# Shaping a nanobody against a bacterial cytochrome c

A glutamine on one helix of this bacterial cytochrome c is the landmark of the site, ringed by hydrogen-bonding partners from the starting nanobody. Nobody has measured binding here: every structure and effect described comes from a computer prediction.

Target sequence: MKKVERGRYLVRIAGCNDCHTPGYLLGEGKVPEHLWLTGDKFGWRGPWGTTYASNLRLFVNAMTEDQWVAAARLLKARPPMPWFGLNSMHEEDLRALHQFIRHLGPAGEAAPAYVPPDQEPKPPYALFPSPPKEERK

Starting nanobody: QVQLVESGGGLVQPGGSLRLSCAASGSISSFAAVGWYRQAPGEQRESVASMFHYGLTYYADSVKGRFTISRDNAKNTVALQMNSLKPEDTAVYYCHAADPGYGRVEHYWGQGTQVTVSS

Predicted starting complex, target first:
């Protein structure tokens, strides 16, 4: 119970909702909690290709707490997911995240799969800016 | 509905090897988790090795470096290579899969295969 409240806090301040909860940023964080962390079909496109925020309600709820801790330590992801933050998180806080996401329970459907840079994703997506191209030799 | 059938268990001497295989009745490529659990008499079922999305794997500390999980999506099989077996590895080993659906995570279990490590 204490860890569920700690996990809720961590989700808010670590920015998990920013990408993993549809409408969270544009709604100024005013999304009902039962809609949190279901992933998004909105793509993030850049030199890495196009990434989608996964449905944490399905991904994390498929794991035991110990499995989640191990996975969070080893996760590597593409931008804009700041995976290194999870790698650095204290074990007790990782466990609190799992307990909160388990408390929310499964919801929604899987997010779209990664699209490599040489393929065009379906809209909508944000295109990360790139520097102006320079004339070459 | 996915059915999981384990094979490859048996009696082996300490230091020996076994390879467990789990055949799924349907596609496993989209599952959120596939893996192996074990249960010794009088103990709770414990996770041994699992594979998740993004190439992530989990191994229990007691089996790290000795066990290797793998999957073959074309054959819908999950395998556990068990080397340097010890008497404490004796248990019923269960294949497990987690299939994310709409609003649910469905868990499938095999019937189990006995592994006995004894001289």
């Amino acid at each position: 119970m204490k860890k569920v409240e700690r996990g809720r806090y961590l989700v808010r301040i670590a920015g998990c909702n920013d990408c993993h909860t549809p409408g969270y940023l544009l709604g100024e964080g005013k999304v009902p909690e039962h809609l949190w962390l279901t992933g998004d079909k909105f793509g993030w496109r850049g030199p890495w290709g196009t990434t989608y925020a996964s449905n944490l309600r399905l991904f994390v709820n498929a794991m035991t707490e110990d499995q989640w801790v191990a996975a969070a330590r080893l996760l590597k992801a593409r931008p804009p997911m700041p995976w290194f933050g999870l790698n650095s998180m204290h074990e007790e806080d990782l466990r609190a995240l799992h307990q909160f996401i388990r408390h929310l329970g499964p919801a929604g459907e899987a997010a779209p799969a990664y699209v490599p840079p040489d393929q065009e994703p379906k809209p909508p997506y944000a295109l990360f800016p790139s520097p102006p191209k320079e004339e070459r030799k | 509905q996915v059915q999981l059938v384990e094979s490859g268990g048996g009696l082996v001497q300490p230091g020996g090897s076994l390879r467990l295989s789990c055949a799924a009745s349907g596609s496993i490529s989209s599952f959120a988790a596939v893996g192996w659990y074990r249960q010794a008499p009088g103990e709770q079922r414990e996770s041994v090795a699992s594979m998740f999305h993004y190439g992530l794997t989990y191994y229990a500390d007691s089996v790290k470096g000795r066990f290797t999980i793998s999957r073959d999506n074309a054959k819908n099989t999950v395998a556990l290579q068990m080397n340097s077996l010890k008497p404490e590895d004796t248990a019923v080993y269960y294949c497990h899969a987690a299939d994310p659906g709409y609003g649910r995570v469905e868990h499938y279990w095999g019937q189990g295969t006995q592994v006995t490590v004894s001289s």

Residues are numbered sequentially along each chain, not by an antibody scheme. The glutamine is the target's Gln67, and its partners are the nanobody's Tyr37 and Ser47 in the framework and Ser50 in CDR2, the second binding loop. The rest of CDR2 covers a largely nonpolar stretch from the target's Phe59 to Leu75, while CDR3 reaches the target's Leu58, Ala62 and the loop around Gly108.

Each round mutates the current lead, the best nanobody so far, and is judged against it.

## The CDR2 edge and the CDR3 loop

Round 1 combines Tyr58→Asn with Tyr102→Phe, for a large predicted loss. In the lead, Tyr58 lies against the target's Gln67 and Ala70, and Tyr102 against its Gly108 and Glu109. The variant cannot be placed reliably, so its contacts are unknown. Asparagine gives up a whole ring and phenylalanine only a hydroxyl, which makes position 58 the likelier cause.

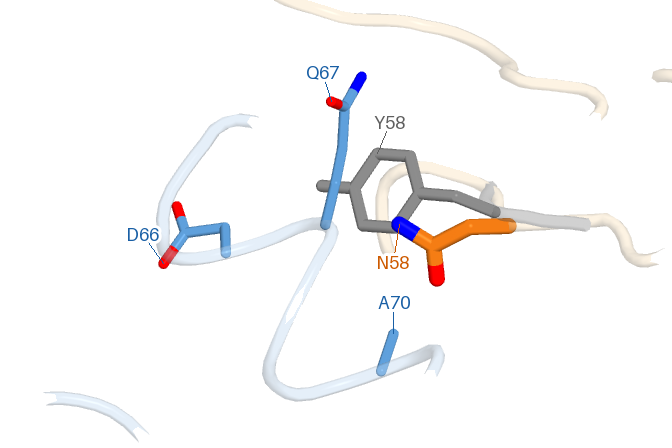
Tyr58→Asn, laid onto the earlier design's pose near the target's Asp66, Gln67 and Ala70, with the old side chain gray, the new one orange and target residues blue. Each close-up shows one of several predicted models, with close polar atoms joined by dashes; the text counts only contacts that most of the models share.

Pro100→Lys and Gly103→Thr, in round 2, make the nanobody far less likely to bind, by the model. Pro100 rests on the target's Leu58, and Gly103 forms a backbone-to-backbone hydrogen bond with the target's Gly108. No dependable pose emerges. Proline restricts a backbone and glycine permits unusual angles, so either replacement could reshape CDR3.

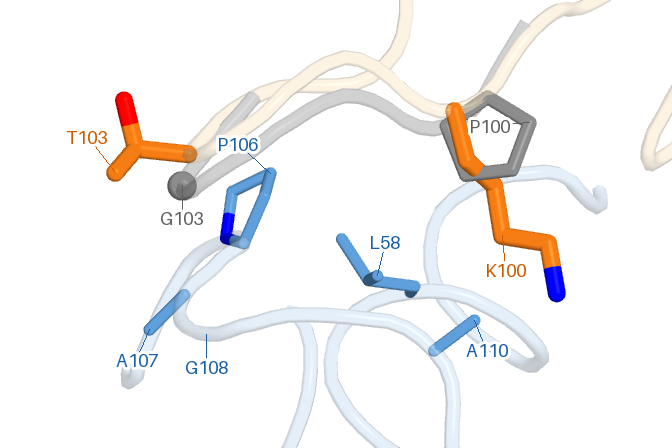
Pro100→Lys and Gly103→Thr beside the target's Leu58, Pro106 and Gly108.

Round 3 brings Tyr102→Thr and Glu106→Leu, a predicted gain that becomes the current lead. Thr102 keeps the contact with the target's Glu109 but no longer packs on its Gly108, so an aromatic ring appears unnecessary here. Position 106 has no lasting hold on the target before or after. The contacts do not explain the gain.

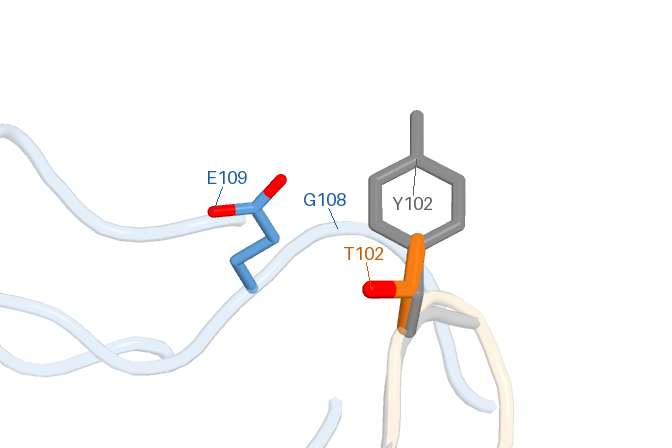
Tyr102→Thr next to the target's Gly108 and Glu109.

## CDR2 against the helical face

In round 4, Phe52→Tyr with Pro100→Ala is predicted to be strongly deleterious. Phe52 sits against the target's Met63 and Gln67, and the variant has no trustworthy pose. Tyrosine may push a hydroxyl into a spot with no room or partner for it, though alanine also changes how CDR3 meets the target's Leu58.

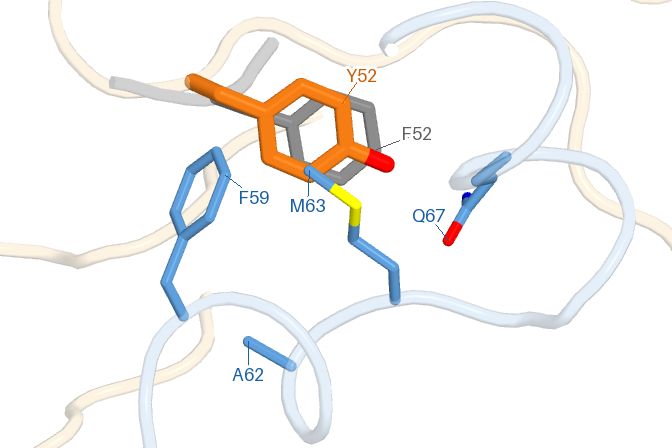
Phe52→Tyr among the target's Phe59, Ala62, Met63 and Gln67.

Round 5 tries Phe52→Trp and Gly103→Phe, and the predicted loss is large. The model cannot settle on a complex. Both mutations add bulk at close quarters: tryptophan could crowd the target's Met63, and phenylalanine could disturb the backbone approach to its Gly108.

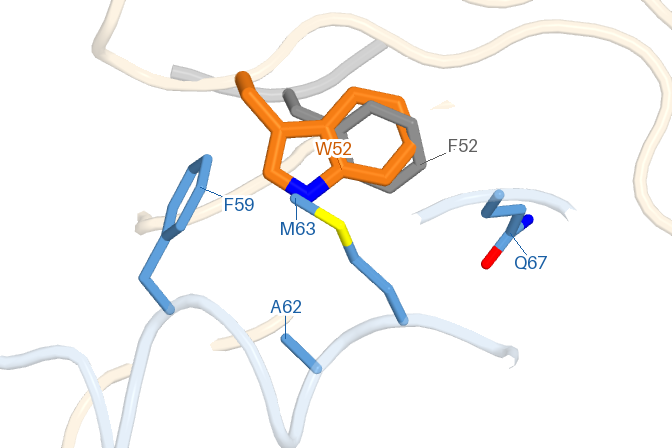
Phe52→Trp with the target's Phe59, Ala62, Met63 and Gln67.

With Leu56→Ala and Tyr58→Arg, the round 6 variant is much less likely to bind, by the model. The lead's Leu56 nestles against the target's Ala71, Leu74 and Leu75, while Tyr58 now spans its Asp66, Gln67 and Ala70. Arginine could in principle pair with that aspartate, but no reliable pose supports this. Losing nonpolar surface at both positions is a plausible cause.

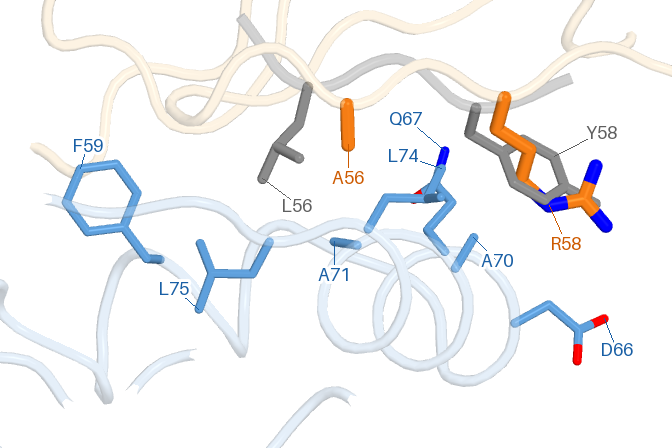
Leu56→Ala and Tyr58→Arg facing the target's Asp66, Gln67, Ala70, Ala71, Leu74 and Leu75.

Round 7 introduces Phe52→Glu and Leu56→Asp, which are predicted to be highly deleterious together. The binding arrangement becomes uncertain. Carboxylates are costly to strip of water, and the target's Met63, Ala71, Leu74 and Leu75, which the old side chains cover, offer no positive charge in return.

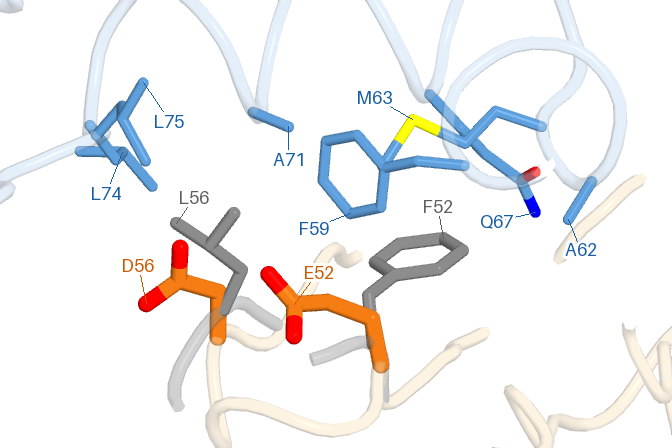
Phe52→Glu and Leu56→Asp, laid onto the earlier design's pose near the target's Met63, Gln67, Ala71, Leu74 and Leu75.

## CDR1 and the surroundings of the target's Gln67

Round 8 makes Phe31→Leu and Val34→Ile in CDR1. The pair is predicted to be beneficial and is carried forward. Neither position touches the target consistently, before or after, so contacts give no explanation. These hydrophobic swaps might alter the nanobody's own packing and the way it presents its loops.

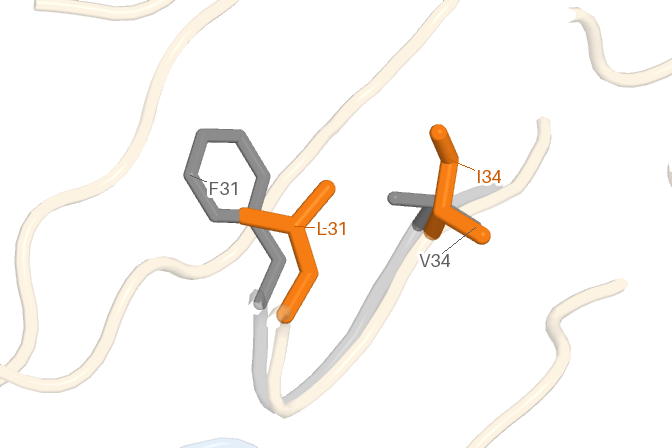
Phe31→Leu and Val34→Ile, with no target residue close enough to be drawn.

A large predicted loss follows Ser50→Asn and Tyr58→Asn in round 9. In the lead, both positions meet the target's Gln67, serine through a hydrogen bond and tyrosine through packing. The variant's placement is unreliable. Asparagine can hydrogen-bond too, but its longer reach may not suit position 50. Tyr58→Asn is shared with round 1, adding to the suspicion that the ring matters.

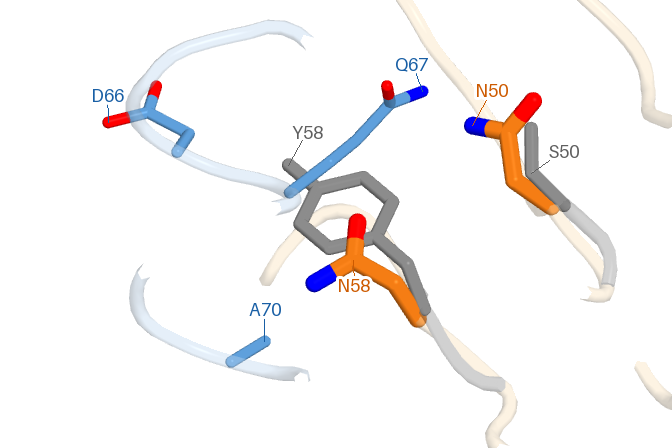
Ser50→Asn and Tyr58→Asn, laid onto the earlier design's pose by the target's Asp66, Gln67 and Ala70.

Round 10 pairs Phe52→Tyr with Val105→Thr, leaving the nanobody far less likely to bind, by the model. Val105 is tucked among the target's Leu58, Asn61, Ala62 and Pro106. Each mutation puts a hydroxyl on a nonpolar contact surface, and no convincing pose results. Tyr52 has now fared badly with different partners, although it is never tested alone.

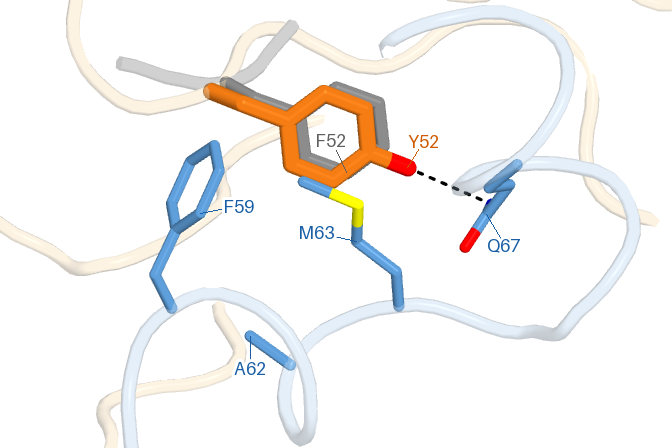
Phe52→Tyr beside the target's Phe59, Ala62, Met63 and Gln67.

## Around the target's Phe59 and Met63

Tyr54→Asp and Arg104→Glu give a predicted loss in round 11. Asp54 still meets the target's Phe59, and position 104 only grazes the target's Leu58 and Pro106 with either side chain. Since the same residues stay in touch, the cause may be a carboxylate's poorer match to an aromatic ring, or the shift toward negative charge.

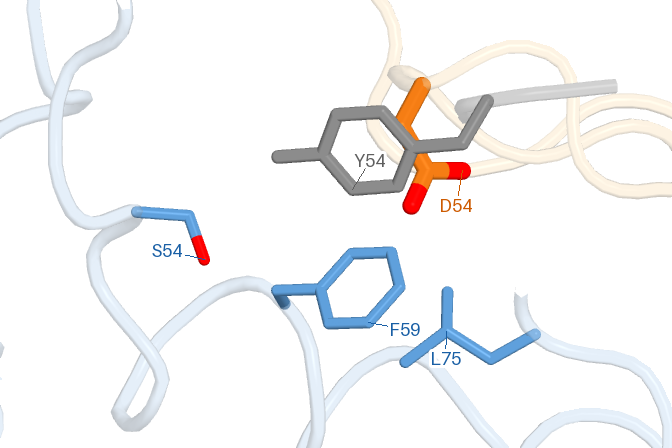
Tyr54→Asp near the target's Ser54, Phe59 and Leu75.

In round 12, Phe52→Ile and Pro100→Ala are predicted to be severely deleterious. Ile52 keeps the target's Met63 and picks up its Phe59, but loses Gln67. Ala100 still touches the target's Leu58, and the nanobody's Tyr54 gains a contact with the target's Ser54. Isoleucine's branched shape may fit poorly, or alanine may loosen CDR3; new contacts alone do not make a better design.

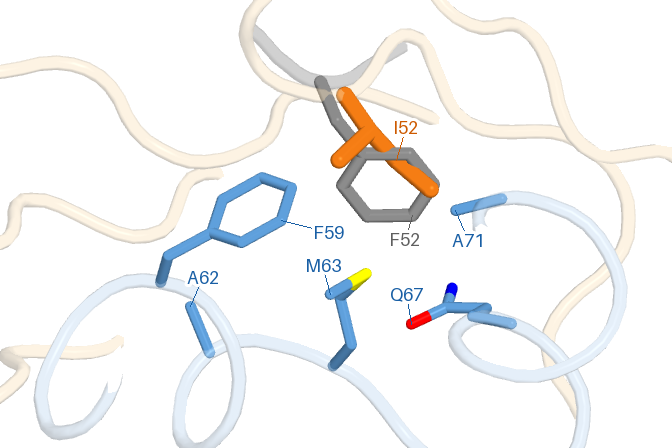
Phe52→Ile amid the target's Phe59, Met63 and Gln67.

Round 13 tests Tyr54→Phe with Tyr58→Leu and yields a large predicted loss. Phe54 stays on the target's Phe59 and adds its Ser54. Leu58 of the nanobody keeps the target's Gln67 and Ala70 while trading Asp66 for Ala71. The nanobody's Tyr37 and Ser50 also lose their hydrogen bonds to Gln67, suggesting that Tyr58 helps hold this part of the interface in register.

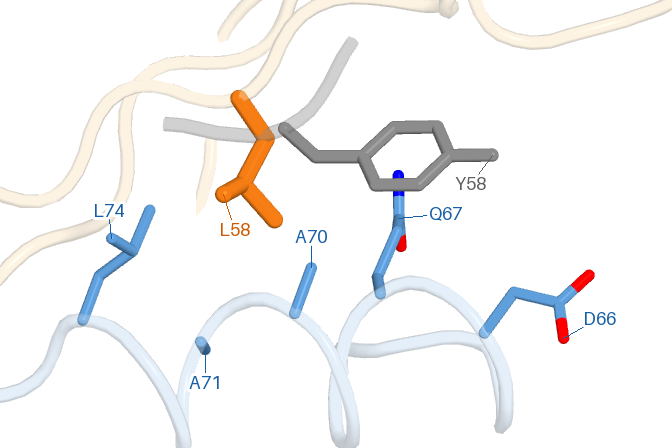
Tyr58→Leu against the target's Asp66, Gln67, Ala70 and Ala71.

Phe52→Met and Gly101→Ile, in round 14, are predicted to be roughly neutral, and the lead stays. Met52 holds the target's Met63 but not its Gln67, and position 101 still only brushes the target's Leu58 and Gly108. Flexible, nonpolar methionine may adapt where other replacements cannot. Tyr37 and Ser50 again lose their hydrogen bonds to Gln67, so that loss alone probably does not account for round 13.

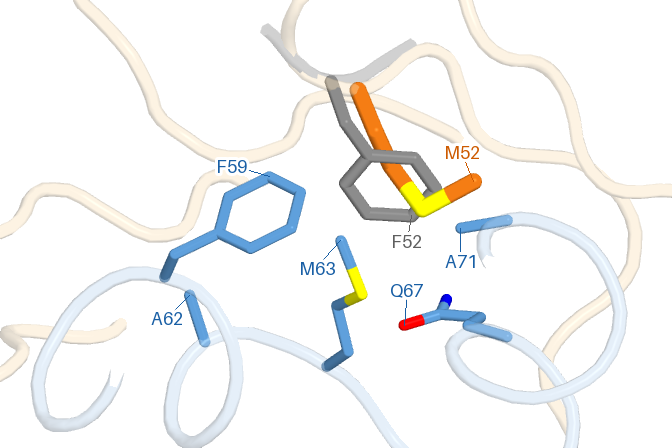
Phe52→Met near the target's Phe59, Met63 and Gln67.

## CDR3 and the target's Leu58

Round 15 installs Ala98→Phe and Gly101→Tyr. By the model, this variant is much less likely to bind. Ala98 only skims the target's Ala62, and Gly101 its Leu58 and Gly108, yet with the rings present no credible complex forms. A light contact need not mean spare room. Because position 101 accepts isoleucine in round 14, crowding at 98 is the more tempting explanation.

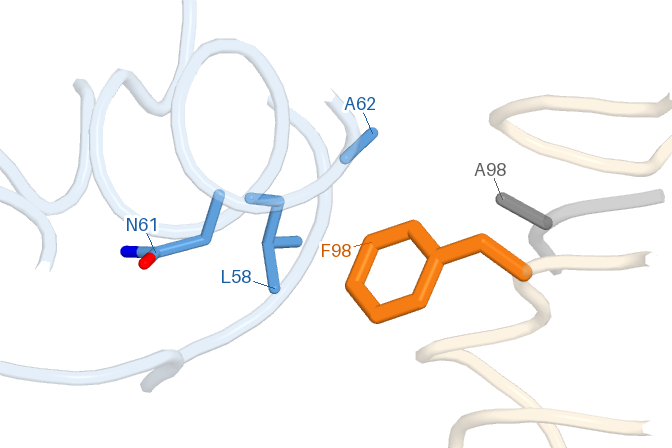
Ala98→Phe beside the target's Leu58, Asn61 and Ala62.

For round 16, His53→Glu and Pro100→Tyr produce a predicted gain, and the variant takes over as the current lead. Glu53 touches the target's Phe59, as histidine does. Tyr100 keeps the target's Leu58 and extends to Phe59, while the nanobody's Val105 lets go of the target's Pro106. Broader aromatic cover of this nonpolar patch is a reasonable explanation, though Glu53 may contribute. Proline itself is evidently dispensable.

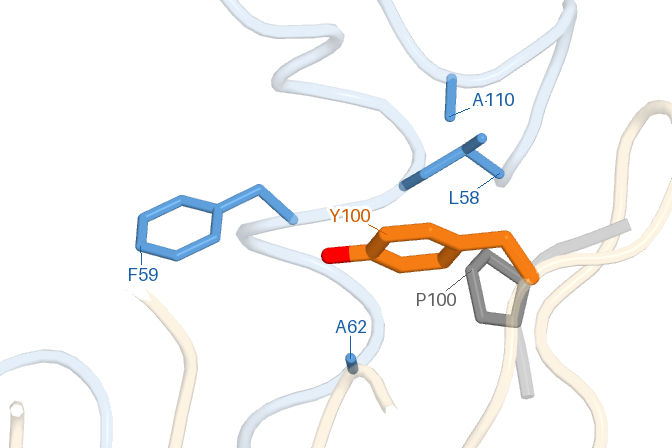
Pro100→Tyr with the target's Leu58, Phe59, Ala62 and Ala110.

Round 17 combines Thr57→Leu and Val105→His, at a large predicted loss. Position 57 remains on the fringe of the target's Leu74. His105 gives up the target's Leu58, Asn61 and Ala62 for Pro106. Elsewhere, the nanobody's Gly103 loses its backbone hydrogen bond, Tyr100 leaves the target's Phe59, and Tyr58 leaves its Asp66. New packing of Leu56 on the target's Phe59 and Ala98 on its Ala62 does not compensate. The larger, more polar histidine seems to displace CDR3.

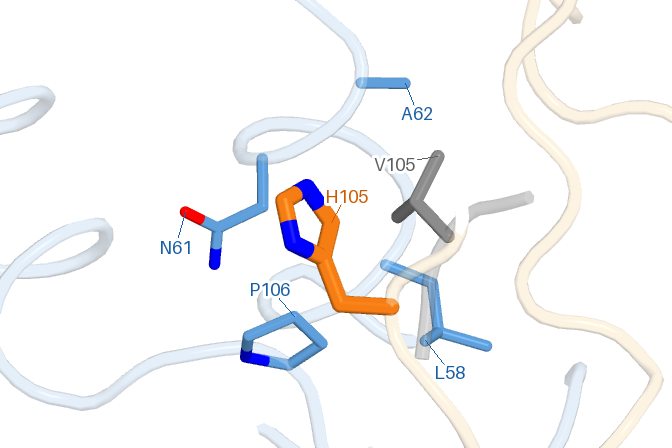
Val105→His near the target's Leu58, Asn61, Ala62 and Pro106.

Ala33→Ser and Asp99→Arg, in round 18, bring no clear predicted change and are not kept. Neither position engages the target steadily in either form, which may be why even a charge reversal is tolerated. The nanobody's Glu53 slips off the target's Phe59 at no apparent cost.

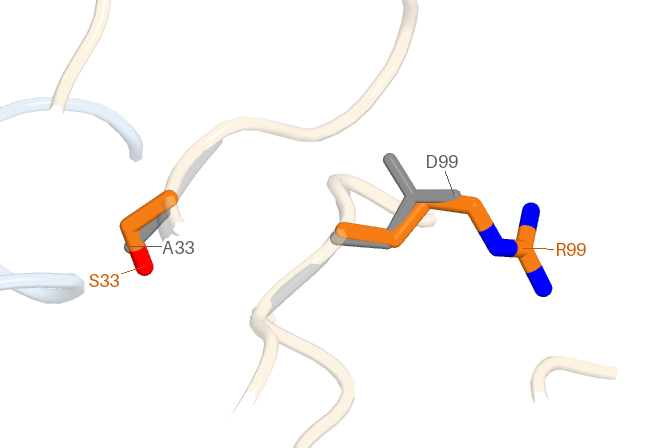
Ala33→Ser and Asp99→Arg, with no target residue near enough to be drawn.

## The whole interface

The best design overall comes from round 16 and carries Phe31→Leu, Val34→Ile, His53→Glu, Pro100→Tyr, Tyr102→Thr and Glu106→Leu. By the model, it is far more likely to bind than the starting nanobody, and its interface is predicted with confidence.

Final nanobody: QVQLVESGGGLVQPGGSLRLSCAASGSISSLAAIGWYRQAPGEQRESVASMFEYGLTYYADSVKGRFTISRDNAKNTVALQMNSLKPEDTAVYYCHAADYGTGRVLHYWGQGTQVTVSS

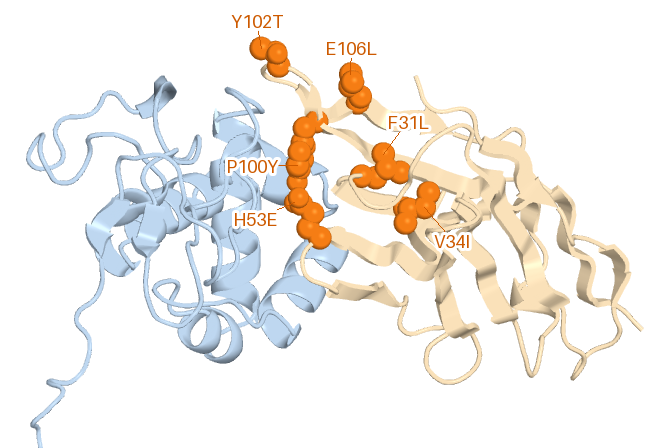
The final complex, with the target pale blue, the nanobody pale orange and side chains that differ from the start as orange spheres.

Since mutations come in pairs, each single-position preference is an inference. The predictions favor a nanobody that meets the target's Gln67 with hydrogen bonds from Tyr37, Ser47 and Ser50 and surrounds it with well-fitted packing. That means tyrosine at 58, phenylalanine or perhaps methionine at 52 against the target's Met63, and leucine at 56 against its Ala71, Leu74 and Leu75. Aromatic residues at 54 and 100 suit the target's Phe59, with Tyr100 also covering its Leu58.

In CDR3, the predictions favor compact, nonpolar valine at 105, a small residue at 98, and glycine at 103 for the backbone bond to the target's Gly108. Threonine suffices at 102, and the retained changes at 31, 34 and 106 show that positions away from the contact surface deserve attention. The changes to avoid are charges at 52, 54 and 56, a hydroxyl or a larger ring at 52, removal of the ring at 58, and extra bulk where CDR3 already fits closely.